# Designing a minibinder against a bacterial Ap4A hydrolase

The target was the asymmetrical bis(5'-nucleosyl)-tetraphosphatase of a Planctomycetota bacterium, an enzyme of the Nudix family. The site examined here combined several loops with neighboring strands and one face of a helix.

Target sequence: MSQAETTPIRAAGLLLMVPGNPPEFLLMEHPHRLDFPKGHLETGEGDLEGALREMEEETGIHRDQVRVDPSFRHEVRYRVPSHRFGPGPRDKILVMFLGWLDARPEVVSTEHHGHRWVPWNPPHRIQAQTIDEVLAAVERHMGGQLSLEAP

Starting binder, a helical protein of 91 residues: NTSEALRRRRERTISVMRAGGVYEDEIDSLLGEAAANVETEPDEEYQLYYLKRVARKMKRKGASEERIAEAQRQFFELHKLRMAEKARAAQ

In silico complex, binder last:
């Protein structure tokens, strides 16, 4: 085998749910797109460790407020085109976790255009890369094991 | 010439940010060069948003305030050159 291949960009984040009828989840607003709270992993950082750190940095929500579902983990692999250098798009791996809050917290971020809480109403068609795939994975997870009411 | 100056400033901006720990896709987003979501030409709001993210990333990676200021300076000079080139092309 050759030496290490070009390492994909690794990022991690959380789908944050608040209970309700229906439950709601958090999306962060960027000028031209939506995204979960997420970001690149640091060298030596575990996937969940990085997801929680990015959540704290981007939203102000403390990790002790979040109950992470230990049975949910979803990877999305996709390519990120670049105009700048060489032969084409770069691979990116996004690892998503599912977290529950007791109630809708204050979200404080000076780096984002805004945020929104979105009612859980699958199937979702919000944004193909990568939001819809992650929401579909959570739908499958919840439909097999959990009531429509949050724990 | 003007095209070479623009290219050189762009490369310098990228280099300073990369050295500060900013990832390539983040740099692409700042420069309005990410194609995945049909990114258009950046406006001032877009630039300020991403420049804040770049500064945060550099600080977390241990970059000095001086290096962060240098990256910002390079970016604003690049932006100025891009706007001037754009104005000339529209004539």
């Amino acid at each position: 085998m050759s030496q290490a291949e070009t390492t994909p960009i690794r990022a991690a984040g959380l789908l944050l749910m608040v209970p309700g009828n229906p439950p709601e989840f958090l999306l962060m607003e960027h000028p031209h797109r939506l995204d979960f709270p997420k970001g690149h992993l640091e060298t030596g950082e575990g996937d969940l460790e990085g997801a929680l750190r990015e959540m704290e940095e981007e939203t102000g929500i403390h990790r002790d407020q979040v109950r992470v579902d230990p049975s949910f983990r979803h990877e999305v692999r996709y390519r990120v085109p670049s105009h700048r250098f060489g032969p084409g798009p770069r691979d990116k791996i996004l690892v998503m976790f599912l977290g529950w809050l007791d109630a809708r917290p204050e979200v404080v971020s000076t780096e984002h255009h805004g945020h929104r809480w979105v009612p859980w109403n699958p199937p979702h068609r919000i944004q193909a890369q990568t939001i819809d795939e992650v929401l579909a994975a959570v739908e499958r997870h919840m439909g097999g094991q959990l009531s429509l009411e949050a724990p | 010439n003007t095209s070479e100056a623009l290219r050189r400033r762009r490369e310098r901006t990228i280099s300073v940010m990369r050295a500060g720990g900013v990832y390539e896709d983040e740099i692409d987003s700042l420069l309005g060069e990410a194609a995945a979501n049909v990114e258009t030409e950046p406006d001032e709001e877009y630039q300020l948003y991403y420049l804040k993210r770049v500064a945060r990333k550099m600080k977390r990676k241990g970059a000095s305030e001086e290096r962060i200021a240098e990256a910002q300076r390079q970016f604003f000079e690049l932006h100025k050159l891009r706007m001037a080139e754009k104005a000339r092309a529209a004539q």

All structures and binding outcomes described here were computed, and none was measured. Each variant was built on the current lead and compared with it. Mutations always refer to the binder.

## Helix 3 and its neighbors

The first variant combined E26I in helix 2 with R60S in helix 3. The starting design could not be placed on the target with confidence, so neither old residue had known contacts. When introduced into this binder, the pair was predicted to impair binding. Its placement was also uncertain, leaving no structural explanation, and the starting design remained the lead.

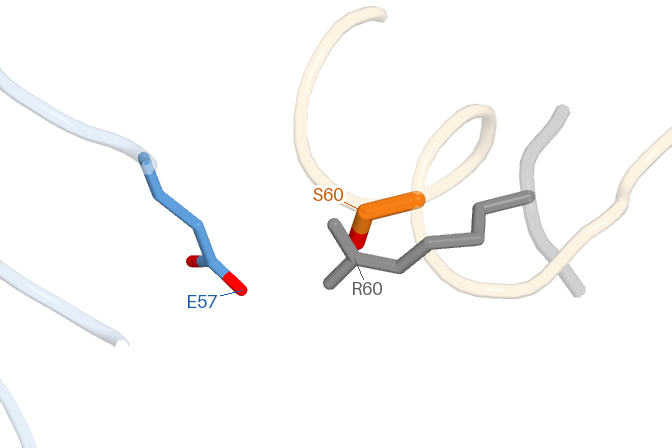
R60S near target E57, with the old binder laid onto the new pose, the old side chain in gray, the new one in orange and target residues in blue. These views use one predicted model apiece and draw its polar contacts as dashes; a bond that most other predictions lack is treated as absent in the text.

S3E in helix 1 and Y46S in helix 3 were tried next, again with no reliable contacts to start from. The mutations improved predicted binding, and this variant became the current lead. It had a defined pose in which binder S46 lay against target P31, while binder E3 found no stable partner. The smaller side chain may have let helix 3 approach the P31 loop, although the two effects were not separated.

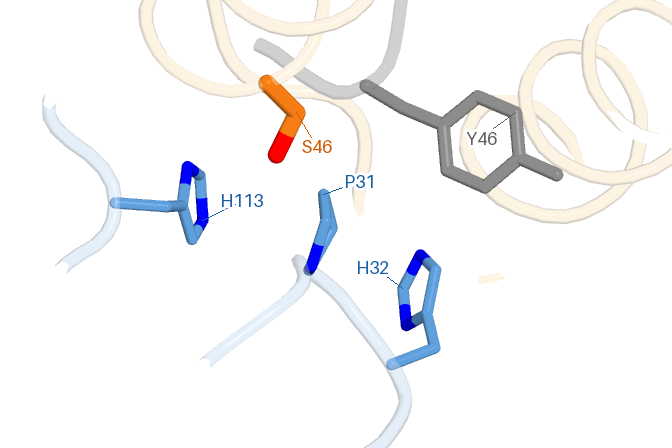
Y46S beside target P31, H32 and H113.

N37S and Y50F changed a helix 2 asparagine that hydrogen-bonded to target H32 and a helix 3 tyrosine that rested on target P31. The binder with both was expected to bind much less avidly than the current lead. It no longer had a dependable pose. Shortening the asparagine or removing the tyrosine hydroxyl may have cost a polar anchor.

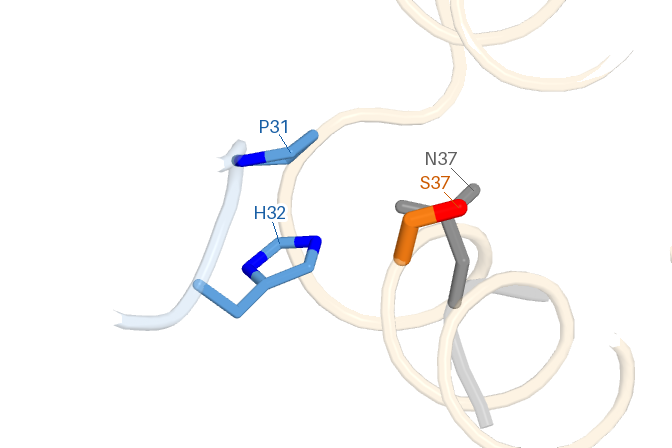
N37S beside target P31 and H32.

R10S was paired with R60K. Binder R10, in helix 1, had no lasting contact, whereas binder R60 formed salt bridges with target E42, E54 and E57, close to the like-charged target R53. The predicted effect on binding was detrimental, and the pose became uncertain. Lysine kept the charge but may have been less able than arginine's broad guanidinium group to span several carboxylates. A cost from R10S could not be excluded.

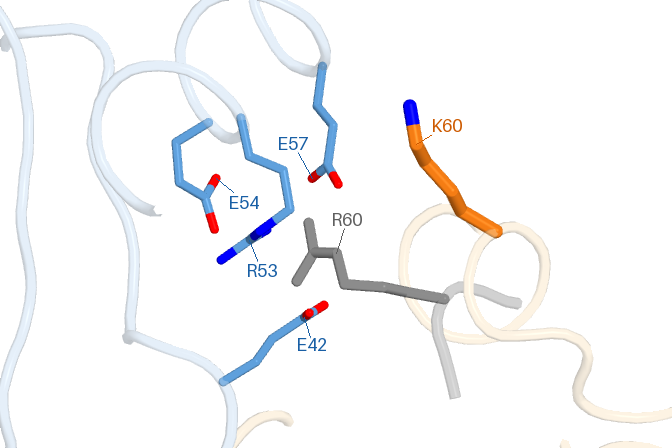
R60K with target E42, R53, E54 and E57.

## Helix 1 and the middle of helix 3

E3D and R10Y altered two helix 1 residues, neither of which held on to the target. In this binder, they were predicted to improve binding greatly, and both were carried forward. The pose shifted: binder D3 formed a salt bridge with target R84, binder Y10 packed against target H83 and F85, and binder L6 and R7 also met F85. Binder Y23 gained a hydrogen bond to target T43, while binder N37, S46 and Y49 gave up contacts with target H32, P31 and H30, respectively. An acid and an aromatic ring plausibly complemented the arginine and rings of the H83–F85 loop.

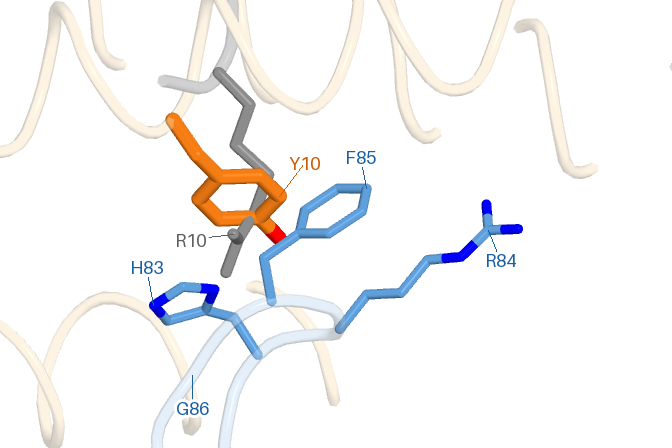
R10Y with target H83, R84, F85 and G86.

R53L and R56N replaced two arginines in helix 3. Binder R53 formed salt bridges with target E58 and E111 and a hydrogen bond to the target K38 backbone, while binder R56 paired with target E54, E57, E58 and E111. The mutations sharply weakened predicted binding. Binder L53 only grazed target E111, and binder N56 touched that residue and hydrogen-bonded to the target T110 backbone. Removing two positive charges from such an acidic patch probably outweighed the new contacts that binder L6 and D28 made with target R84 and H83.

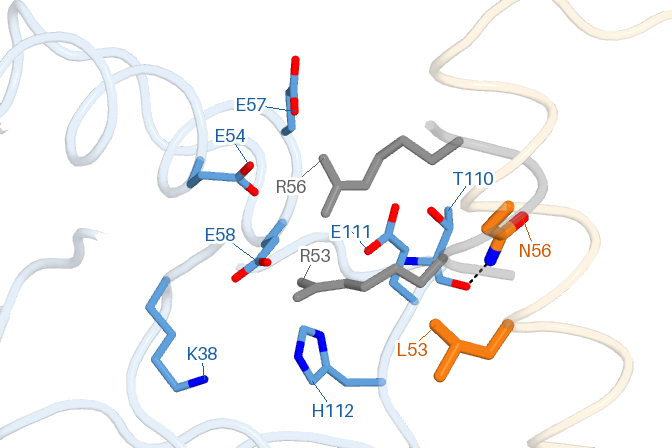
R56N and R53L with target K38, E54, E57, E58, T110, E111 and H112.

## Helix 2 and the flanking helices

D25K and G32Y both lay in helix 2. Binder D25 packed on and hydrogen-bonded to target H40, and binder G32 skimmed target P81, S82 and H83. This variant was expected to bind far less avidly than the current lead. Binder Y32 did pack against target P81, S82 and P87, but binder K25 left H40 and merely brushed target R90. Links to target E42 and R33 also disappeared. Charge reversal may have removed an anchor, or the new ring may have pushed its neighbors out of position.

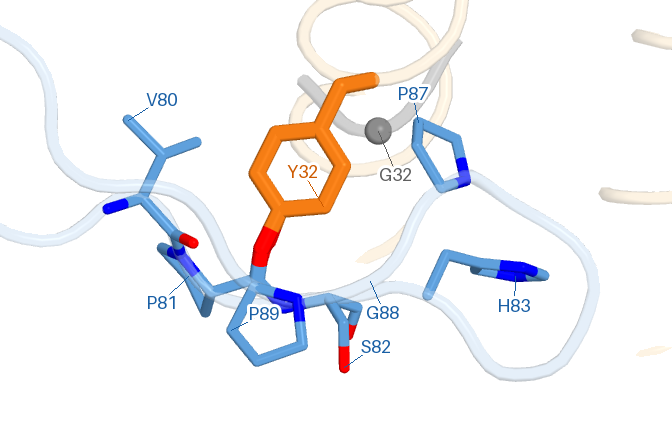
G32Y among target V80, P81, S82, H83, P87, G88 and P89.

Another variant combined D25K, at that same H40 contact, with E45R in helix 3, where the glutamate lay on target P31 and hydrogen-bonded to target H113. The computed effect was strongly detrimental. No trustworthy pose remained. Both mutations replaced an acid that could accept a hydrogen bond from histidine with a cation, a likely mismatch. The two poor results cast suspicion on D25K without isolating it.

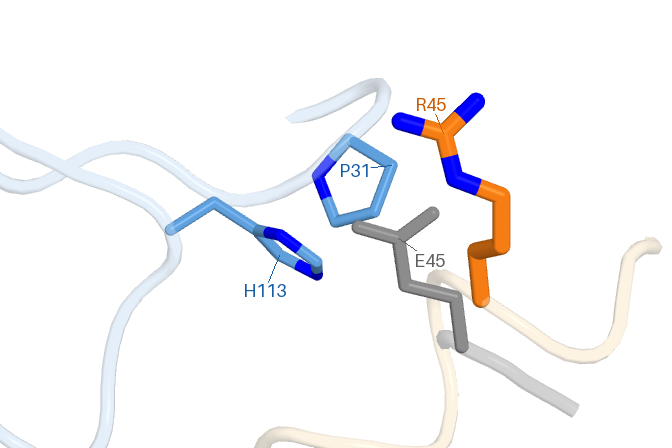
E45R beside target P31 and H113.

Y10R and N37K changed the tyrosine lying on target H83 and F85 and an asparagine that now only grazed target R33. Introducing them was predicted to impair binding severely. The binder could not be placed reliably. Loss of the aromatic packing was one plausible cause, and repulsion between the new lysine and target R33 was another.

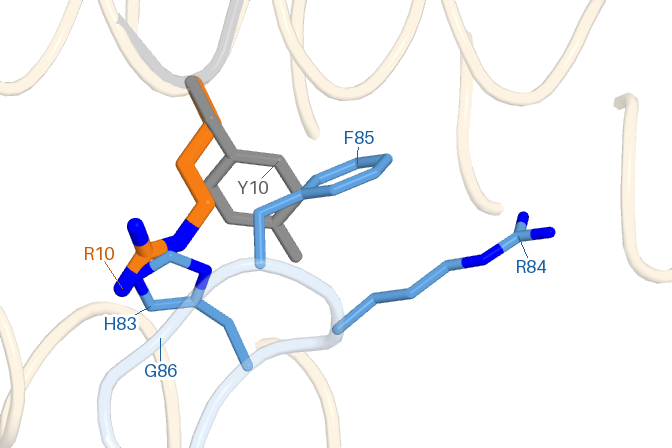
Y10R with target H83, R84, F85 and G86, with the variant laid onto the earlier design's pose.

## The binder's loops and adjoining contacts

P42S replaced a loop proline with no stable target contact, and R53K replaced the binder arginine linked to target E58, E111 and the K38 backbone. Together they improved predicted binding, giving a new current lead. Binder S42 still had no steady partner, and binder K53 packed against and formed a salt bridge with target E111, without the other two links. The contacts did not explain the gain, though they suggested that lysine supplied enough positive charge here.

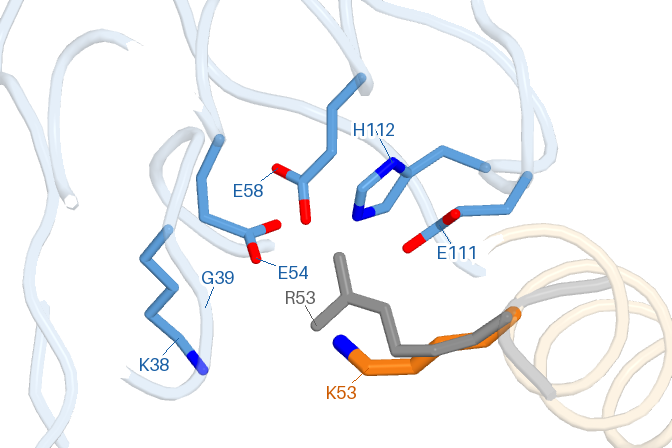
R53K with target K38, G39, E54, E58, E111 and H112.

R7K and Y23F were both conservative mutations. Binder R7 rested on target F85, while binder Y23, in a loop, packed against target H40, E42 and T43 and hydrogen-bonded to the latter two. The resulting binder was expected to bind much less avidly than the current lead. Binder K7 still met F85, but binder F23 retained only packing on T43, and binder D25 lost its hold on target I9 and H40. The missing hydroxyl had probably helped position this whole stretch.

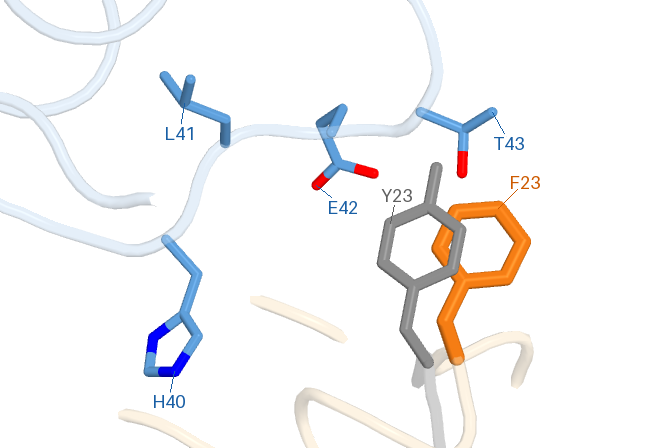
Y23F with target H40, L41, E42 and T43.

D3S and Y10R changed the helix 1 residues that engaged target R84 and the rings of target H83 and F85. Their predicted effect was highly unfavorable. Binder S3 had no steady contact, binder R10 touched only H83, and the distant binder Y23 came away from target T43. This suggested that helix 1 helped set the pose of the whole binder.

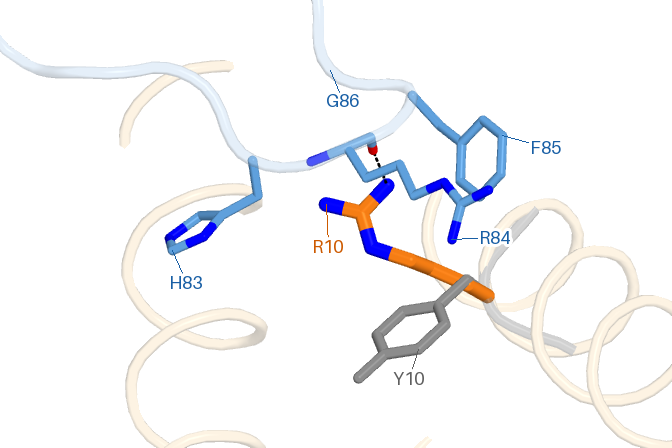
Y10R with target H83, R84, F85 and G86, with the old binder laid onto the new pose.

E33Q neutralized a helix 2 residue in marginal contact with target P81 and K92, and E41D shortened a loop residue lying on target H32. In this binder, the pair was modelled to impair binding greatly. Binder Q33 stayed marginal, and binder D41 even added a hydrogen bond to H32, so the local contacts did not explain the result. Elsewhere, binder Y23 and D25 lost packing on target H40, possibly through a small shift in pose.

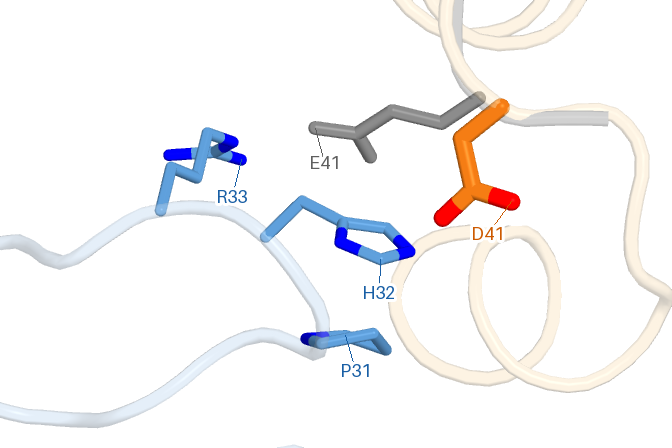
E41D with target P31, H32 and R33.

## Around target H40 and E111

D25Y and E26Q replaced two helix 2 acids touching target H40, the first of which also hydrogen-bonded to it and packed on target I9. The mutations weakened predicted binding. Binder Y25 kept I9 and reached the backbone of target L41 and T43, while binder Q26 stayed on H40 and hydrogen-bonded to target E42. Binder Y23, however, lost contacts with H40, E42 and the T43 backbone. The new residues seemed to compete with Y23 for its partners.

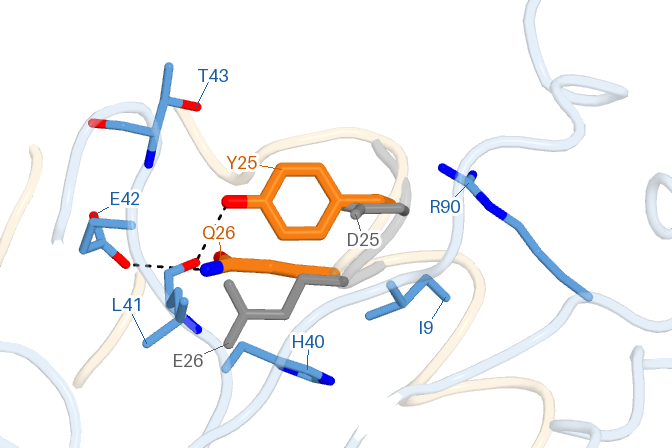
D25Y and E26Q with target I9, H40, L41, E42, T43 and R90.

Y49W and R60Q both lay in helix 3. Binder Y49 packed against target H30, E111 and H112, and binder R60 bridged target E42, E54 and E57. The binder with both mutations was expected to bind less avidly than the current lead. Binder W49 kept the packing and added a hydrogen bond to H112, but binder Q60 made only a hydrogen bond to E57, and binder Y50 lost its bond to target R33. The missing salt bridges were the likelier cause, consistent with the earlier substitutions of R60.

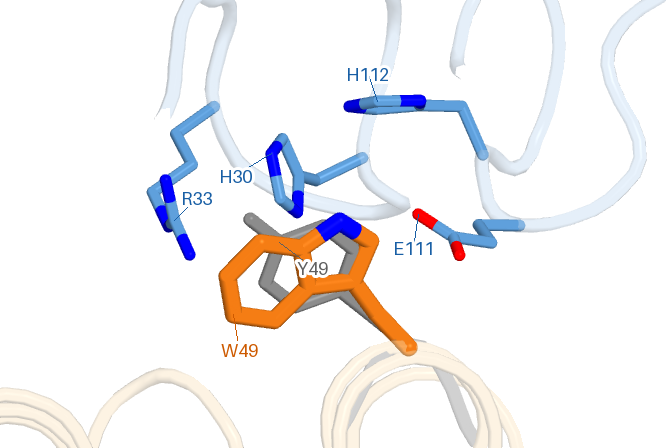
Y49W with target H30, R33, E111 and H112.

Y10I and Y49F changed the tyrosines resting on target H83 and F85 and on target H30, E111 and H112, respectively. The computed effect on binding was strongly detrimental. Both replacements kept those partners, so the local contacts offered little explanation. Binder Y23 lost packing on target H40 and T43, and binder D25 on target I9, hinting again that distant changes could unseat this region.

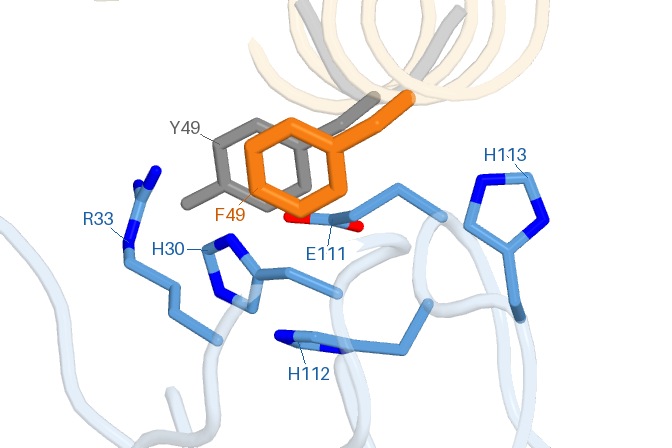
Y49F with target H30, R33, E111, H112 and H113.

## What the target wanted from a binder

The best design was the P42S and R53K variant, which also carried S3D, R10Y and Y46S relative to the start. It had a confidently modelled interface and was predicted to bind far better than the starting design.

Its sequence: NTDEALRRRYERTISVMRAGGVYEDEIDSLLGEAAANVETESDEESQLYYLKKVARKMKRKGASEERIAEAQRQFFELHKLRMAEKARAAQ

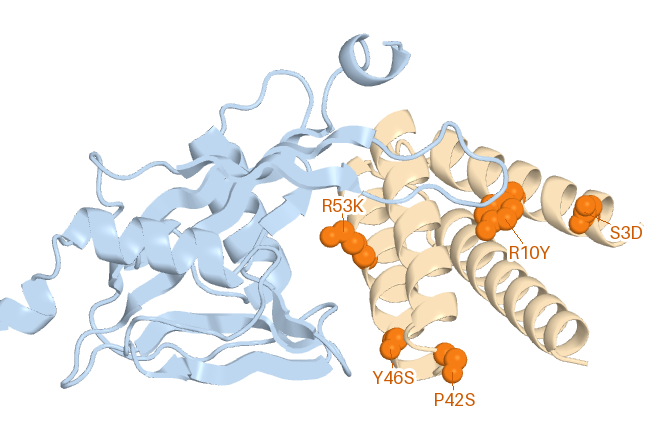
The final complex, with the target in pale blue, the binder in pale orange and side chains that differ from the start as orange spheres.

Because mutations came in pairs, individual preferences remained inferences. At the target's H83–F85 loop, the predictions favored an acid at binder position 3 facing target R84 and tyrosine at position 10, supported by binder L6 and R7. Around target H40–T43, they favored binder Y23 with its hydroxyl, alongside binder D25 and E26. Contacts here were lost in many poorly rated variants, even when the mutations lay far away.

The target's acidic patch of E42, E54, E57, E58 and E111 suited a positive face on helix 3, with lysine at binder position 53 and arginine at 56 and 60. Near target H30–R33, H112 and H113, the predictions favored keeping binder E41, E45, Y49 and Y50, with a small residue at 46.

The predictions argued against neutralizing helix 3's positive face, reversing the acids at binder positions 25 and 45, or replacing the interface tyrosines. An added contact did not make up for disturbing these anchors, and conservative substitutions were not reliably safe.